The target is a bacterial pyridoxamine 5'-phosphate oxidase N-terminal domain-containing protein.

Target sequence: MNQDPTRPRPGTTSDAPRGPLSAEEQRVFFKRPLLARLATVAPDGAPYVAPLWYEWDEHDGSFWFVIRERARFMPHILREPRVCVSIASETPPYVRATVMGRAEIVDQPGQSDAWRPIAERMARAYVGERGPGYIDGTAHLPRWLVRVVPLAITTWRGGGWARRYTAGP

Starting minibinder: MKLTEEELANYTFDEALKVAGKDEEALKQARDGALPPPEADLGPEDEEEIYKWLDKQIEEFKK

Structure prediction before any mutation:
């Protein structure tokens, strides 16, 4: 479940223009607690994708991830830091972002508690008021703190099906 | 009572609990639809730990 403050209200329709998001629209979209899909490159060059919570930092445009020490894709990132993040709404109006970026390890498991304030904010956004309690209860489990620096961002808001599929004006 | 498809897609776990109240079917939906914590892509033992935490939250909520 996601908390989404931009969710259309009853009695309104999506009348935002189709196409790429403006800077302000991106700011609103990236603050939503939508599930990110993080793509990494496995040692044999194969793609690998896993779902994660994220936090977008509007000051520098970074995407932050807090990741358990034994997450299976962390060796991928340590070897090849180029990654892709996909974020999309799950219900209409459909909005999507593709973020090509480079992962930076800001803190290693066991190095410090720098991950914890970020994890607590994420947990509150994705879970609600009970979220930080999960972080407290699992604080003994080491985490990576990873920052993805965007190199390119592509966004799109759809307004409906393409005309050739709907057969209408 | 059941949570709607739109509620499940858009509510946080806390919001879903508040809508579900004491209704056991809706509470099960909230549990089963909760987004994984940031350590998704873990093994079965780690997922079991997450679901134990969710069950504990539901028990506390029902008090």
């Amino acid at each position: 479940m996601n908390q989404d403050p931009t969710r259309p209200r009853p009695g309104t329709t999506s009348d935002a223009p189709r196409g790429p998001l403006s800077a302000e629209e991106q700011r609103v979209f990236f603050k939503r607690p939508l599930l990110a899909r993080l793509a990494t490159v496995a040692p044999d060059g194969a793609p690998y994708v896993a779902p994660l919570w994220y936090e977008w930092d509007e000051h520098d445009g970074s995407f932050w991830f807090v990741i358990r020490e034994r997450a299976r894709f962390m060796p991928h990132i340590l070897r090849e830091p180029r990654v892709c993040v996909s974020i999309a709404s799950e219900t209409p109006p459909y909005v999507r972002a593709t973020v090509m970026g480079r992962a930076e390890i800001v803190d290693q498991p066991g190095q410090s508690d720098a991950w914890r304030p970020i994890a607590e904010r994420m947990a509150r956004a994705y879970v609600g008021e009970r979220g930080p309690g999960y972080i407290d209860g699992t604080a003994h489990l080491p985490r990576w703190l990873v920052r993805v620096v965007p190199l390119a961002i592509t966004t799109w808001r759809g307004g409906g099906w393409a005309r050739r599929y709907t057969a209408g004006p | 009572m059941k949570l709607t498809e739109e509620e499940l897609a858009n509510y946080t776990f806390d919001e879903a609990l508040k809508v579900a109240g004491k209704d056991e079917e809706a509470l099960k939906q909230a549990r089963d639809g909760a987004l994984p914590p940031p350590e998704a892509d873990l093994g079965p033992e780690d997922e079991e730990e997450i679901y134990k935490w969710l069950d504990k939250q539901i028990e506390e909520f029902k008090k």

Every structure and binding outcome here is a computed prediction, and none has been measured.

## Trial 1: position 42

L42→F changes a binder loop residue whose contacts are unknown, because the starting design, our first reference, has no reliable placement on the target. What is modeled here appears to leave binding about the same. The variant is just as uncertainly placed, so the reference stays.

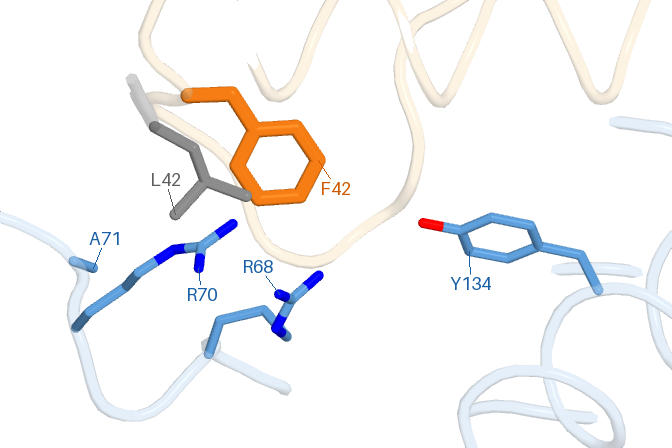
L42→F with target R68, R70, A71 and Y134, showing the old side chain in gray, the new one in orange and target residues in blue. Each close-up shows one of several predicted models, with close polar atoms joined by dashes; the discussion ignores those that don't recur across predictions.

## Trial 2: positions 5 and 36

E5→N + P36→I alters the binder's first helix and its long loop, neither with established contacts. With both in place, the binder is predicted to outbind the reference, and it takes over that role. I36 rests against target W53, V127 and Y134, while N5 finds no lasting partner. A branched hydrocarbon plausibly suits this nonpolar patch, although neither replacement is tested alone.

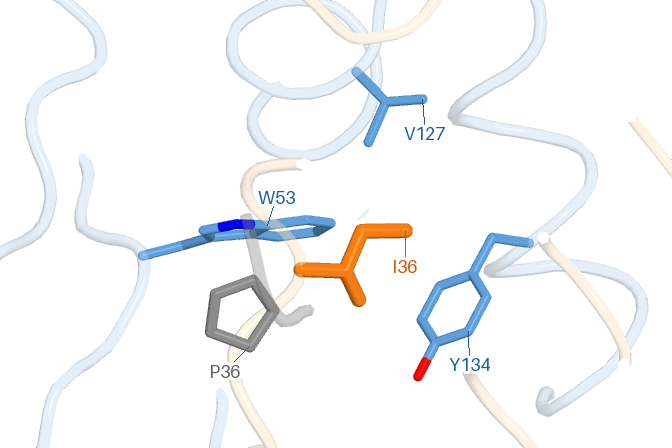
P36→I with target W53, V127 and Y134.

## Trial 3: positions 6 and 36

E6→T + I36→K replaces a glutamate that grazes target T91 and the newly installed isoleucine. For this binder, the pair is predicted to hinder binding and is dropped. The placement becomes uncertain, perhaps because a charged lysine fits poorly on the nonpolar patch.

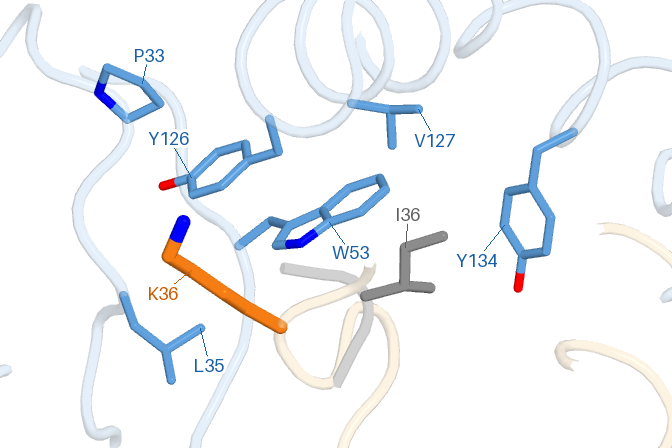
I36→K with target residues including W53, V127 and Y134.

## Trial 4: positions 41 and 53

In D41→Q + W53→Q, the aspartate lies against target Y48 and hydrogen-bonds to it, while the binder's tryptophan covers target V127, R130, G133 and Y134. The binder bearing both is predicted to fall far below the reference. No dependable pose remains. Glutamine cannot supply tryptophan's broad ring, and its extra length may disturb the bond at 41.

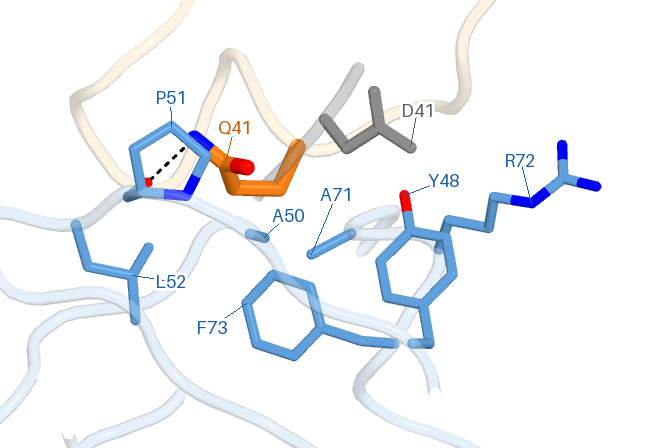
D41→Q with target residues including Y48, A50, R72 and F73.

## Trial 5: positions 10, 13, 38 and 40

N10→Q + F13→L + P38→L + A40→L changes four contacts. N10 hydrogen-bonds to target T91, and F13 meets target V127 and R130, pairing backbones with V127. P38 skims target P51, and A40 touches target F73. The variant's predicted affinity drops sharply. With no trustworthy pose, crowding by the loop leucines and loss of the aromatic ring are only guesses at the cause.

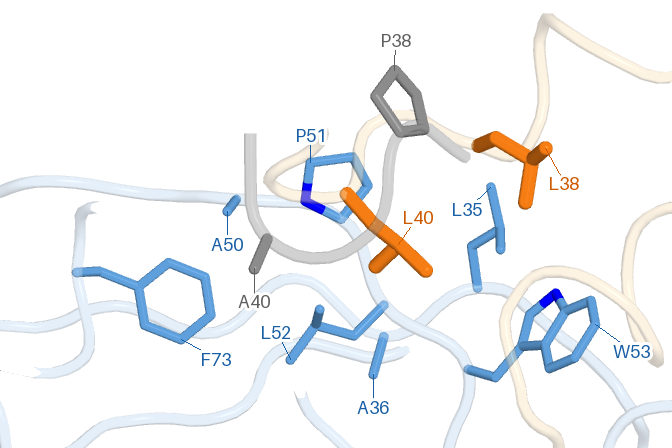
A40→L + P38→L, laid onto the earlier pose, with target residues including P51, W53 and F73.

## Trial 6: positions 53 and 57

W53→F + Q57→A shrinks two neighbors on the binder's last helix: the tryptophan over target V127 and Y134, and a glutamine that leans on and hydrogen-bonds to target R130. In this model, the pair leaves the binder much worse at binding. Its placement is lost, possibly because phenylalanine covers less surface and alanine's side chain cannot hydrogen-bond.

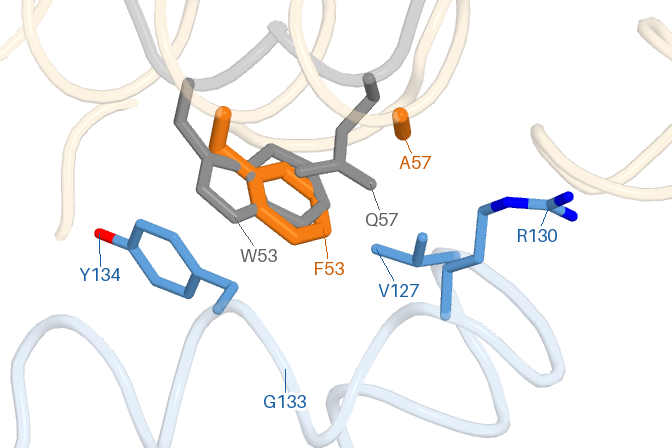
W53→F + Q57→A with target V127, R130, G133 and Y134.

## Trial 7: positions 14 and 57

D14→Q + Q57→Y changes two partners of target R130. Besides a salt bridge to that arginine, D14 hydrogen-bonds to the target backbone at V127, E129 and R130. The modeled pair appears to impair binding severely, leaving no clear pose. Neutral glutamine cannot form the salt bridge, and tyrosine may be unable to reproduce Q57's bond.

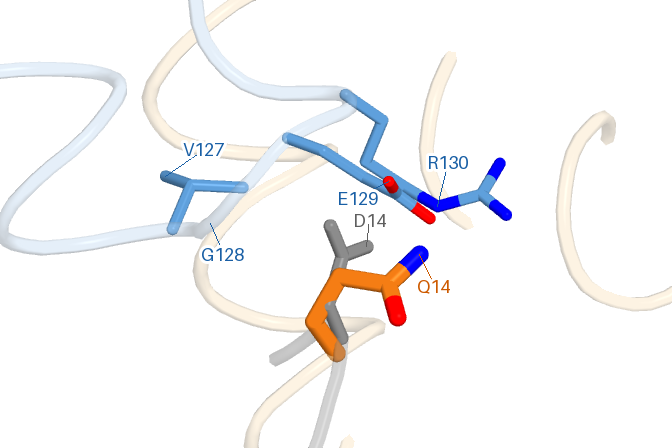
D14→Q, laid onto the earlier pose, with target V127, G128, E129 and R130.

## Trial 8: position 35

L35→K replaces a binder leucine that touches target L35 and Y126 and hydrogen-bonds through its backbone to target W53. With lysine in place, the binder is predicted to outbind the reference, and K35 is carried forward. Only the backbone bond persists in this structure, so the contacts do not explain the gain.

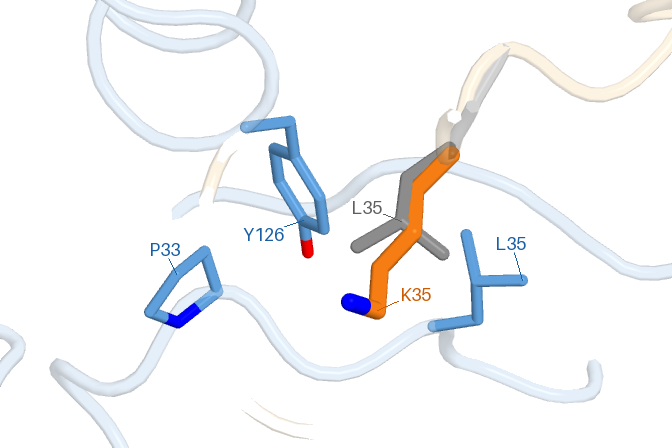
Binder L35→K with target P33, L35 and Y126.

## Trial 9: position 57

Q57→S changes only the glutamine bonded to target R130. For this binder, it is predicted to hinder binding greatly. Serine just brushes R130, and the binder loop loses contacts too: I36 with target V127 and Y134, and P37 with target L35. Serine is polar but probably too short, suggesting that glutamine's reach and amide both matter.

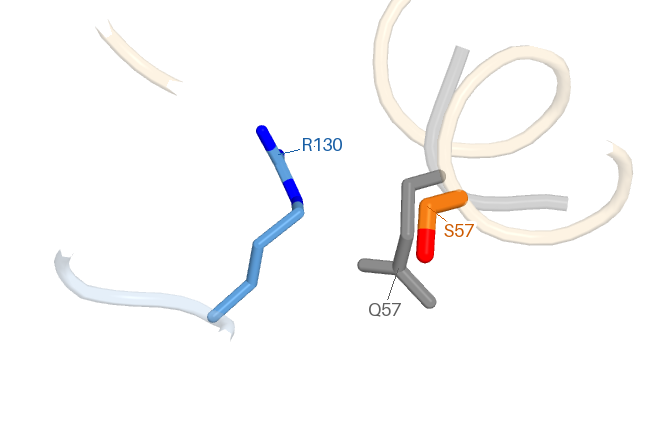
Q57→S with target R130.

## Trial 10: positions 53 and 61

W53→Y + F61→D replaces the binder tryptophan lying on target V127, R130 and Y134, and a phenylalanine at the fringe of R130. The binder bearing them is predicted to underperform the reference by a wide margin. It has no settled pose. Tyrosine may be an inadequate stand-in for the larger ring, though D61 could also be responsible.

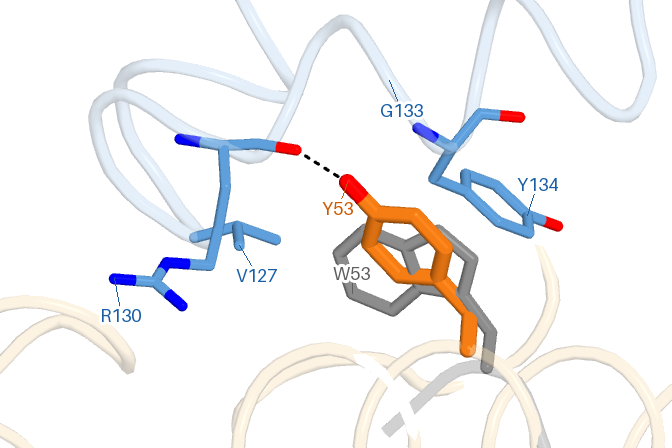
Binder W53→Y with target V127, R130, G133 and Y134.

## Trial 11: positions 14, 35, 42 and 61

D14→R + K35→L + L42→V + F61→W changes the two residues beside target R130, the lysine backbone-bonded to target W53, and a leucine against target R68 and R70. The variant's computed affinity falls steeply, and its placement is unreliable. An arginine at 14 would likely repel R130, but the variant also undoes trial 8's gain.

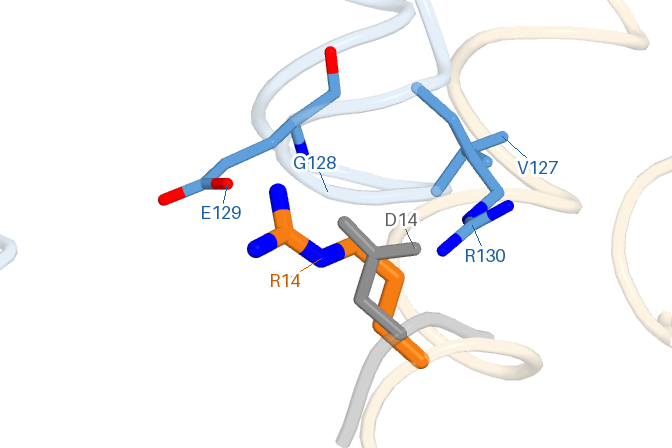
D14→R, laid onto the earlier pose, with target V127, G128, E129 and R130.

## Trial 12: positions 16, 24, 40 and 56

In A16→L + E24→D + A40→G + K56→E, only A40 has any steady contact, lightly touching target A71 and F73. In this model, the set leaves the binder better at binding, and all four enter the reference.

G40 skims target P51, L52, A71 and F73, and the other three remain unengaged. Binder E39 gains contact with target I67 and a backbone pairing with R68, and D41 bonds to the target's R72 backbone, while I36 loses target Y134. Small, flexible glycine may let the loop settle closer, though its share of the gain is not isolated.

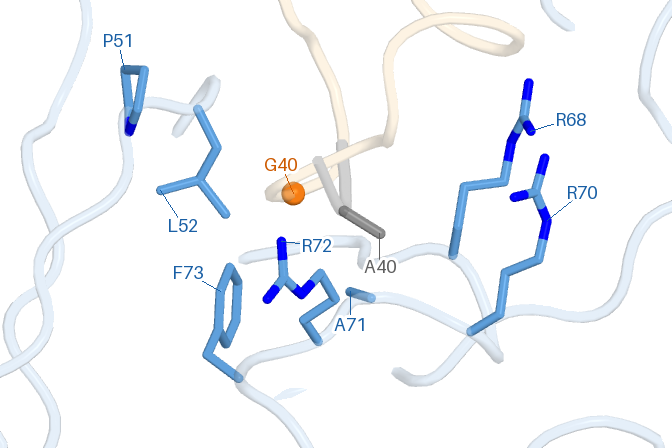
A40→G with target residues including P51, L52, A71 and F73.

## Trial 13: positions 6, 37, 40 and 57

E6→T + P37→M + G40→M + Q57→W replaces residues beside target T91, P51, F73 and R130, respectively. What is modeled this time appears to impair binding heavily. Yet new contacts form: M37 pairs backbones with target W53, M40 reaches target R68, and W57 spreads over target V127, G128 and R130. These may not make up for losing Q57's hydrogen bond and D14's bonds to the target backbone at E129 and R130.

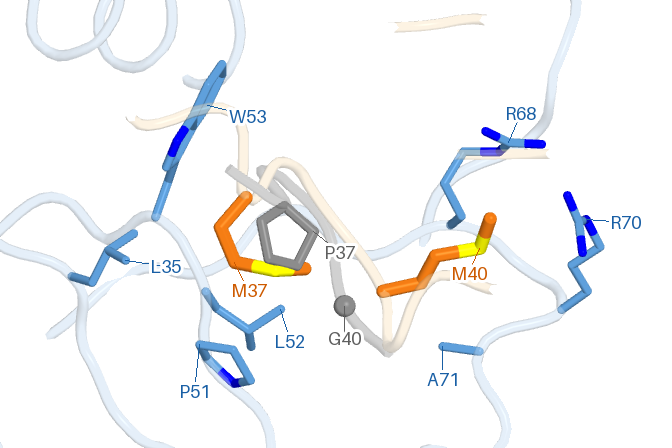
P37→M + G40→M with target residues including L35, P51, W53 and R68.

## Trial 14: positions 17 and 42

L17→E + L42→F replaces leucines resting on target R130 and R68, respectively. With these in place, the binder is predicted to trail the reference badly. E17 forms a salt bridge with R130, but Q57's hydrogen bond to it disappears, and F42 only grazes R68. The added acid may draw R130 away from its established partners.

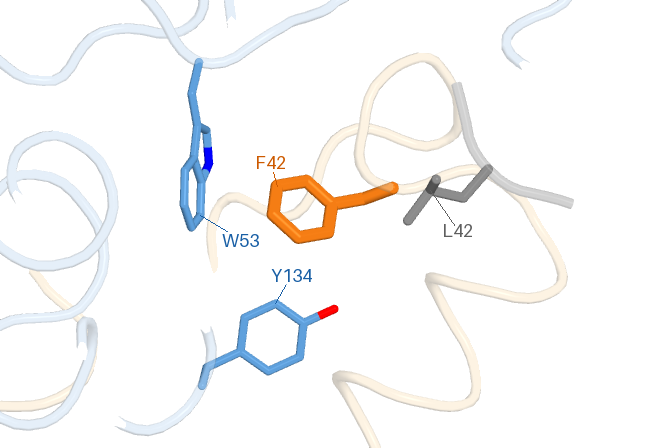
L42→F, with the old binder laid onto the new pose, and target W53 and Y134.

## Trial 15: position 39

E39→N replaces a glutamate that lies along target V66, I67 and R68, pairs backbones with R68 and forms a salt bridge with target R143. For this binder, the change is predicted to be roughly binding-neutral, so E39 stays. N39 keeps only light contacts, while binder T12 gains target G128 and I36 regains target Y134. Either these compensate or E39's bonds contribute little.

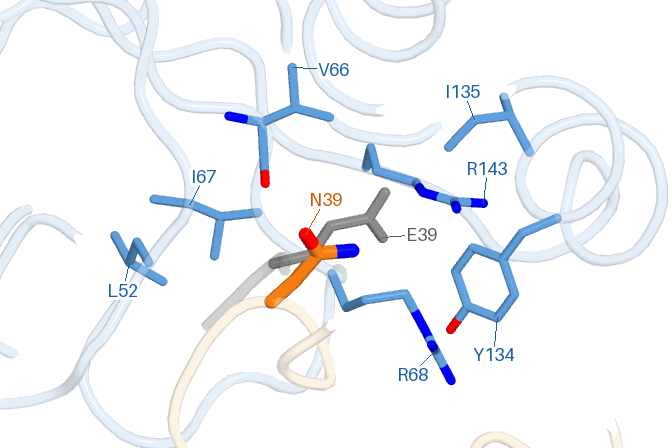
E39→N with target residues including V66, I67, R68 and R143.

## Trial 16: positions 13, 37, 39 and 42

F13→I + P37→L + E39→D + L42→E changes residues touching target R130, P51, R143 and R68, respectively. The binder bearing all four is predicted to perform far below the reference. L37 pairs backbones with target W53, D39 keeps the salt bridge, and E42 engages target Y48 and R72. However, I13 misses R130, and binder D41 loses its bonds to Y48 and R72, suggesting that E42 displaces it.

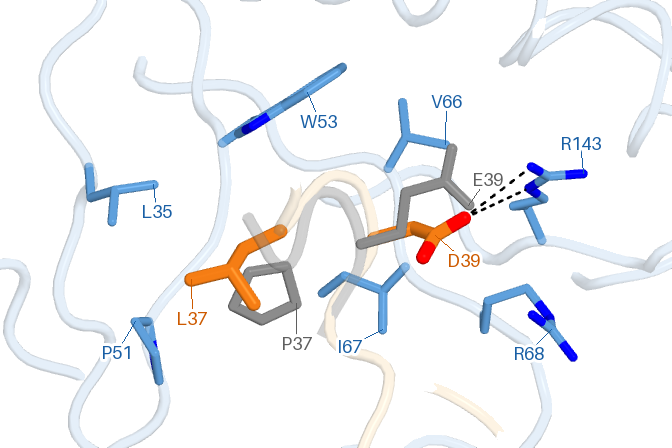
E39→D + P37→L with target residues including P51, W53, R68 and R143.

## What the predictions favor

The best design comes from trial 12 and carries E5→N + A16→L + E24→D + L35→K + P36→I + A40→G + K56→E. It is predicted to bind far better than the start, with a confidently modeled interface.

Final sequence: MKLTNEELANYTFDELLKVAGKDDEALKQARDGAKIPPEGDLGPEDEEEIYKWLDEQIEEFKK

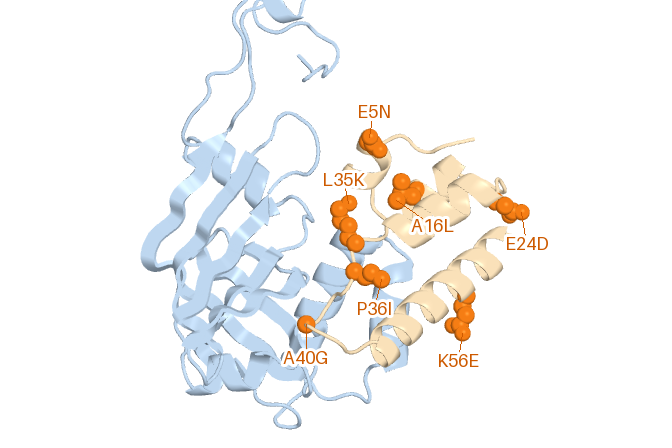
The final complex, with the target pale blue, the binder pale orange and side chains that differ from the start as orange spheres.

Around target V127 and R130, the predictions favor an acid at binder position 14, a long amide at 57, aromatic F13 and W53, and nonpolar L17. Only Q57 is tested alone, so the other preferences are less certain.

Along the binder loop, they favor lysine at 35, isoleucine over lysine at 36, and a very small residue at 40. Prolines 37 and 38 cover target P51 and W53, respectively, D41 bonds to target Y48, R72 and F73, and L42 meets target R68. Position 39 tolerates asparagine.

The models caution against shortening Q57, removing D14's negative charge, shrinking binder W53 or adding bulk at 40. Extra salt bridges are no guarantee either: variants that gain them while losing established hydrogen bonds are predicted to bind much worse.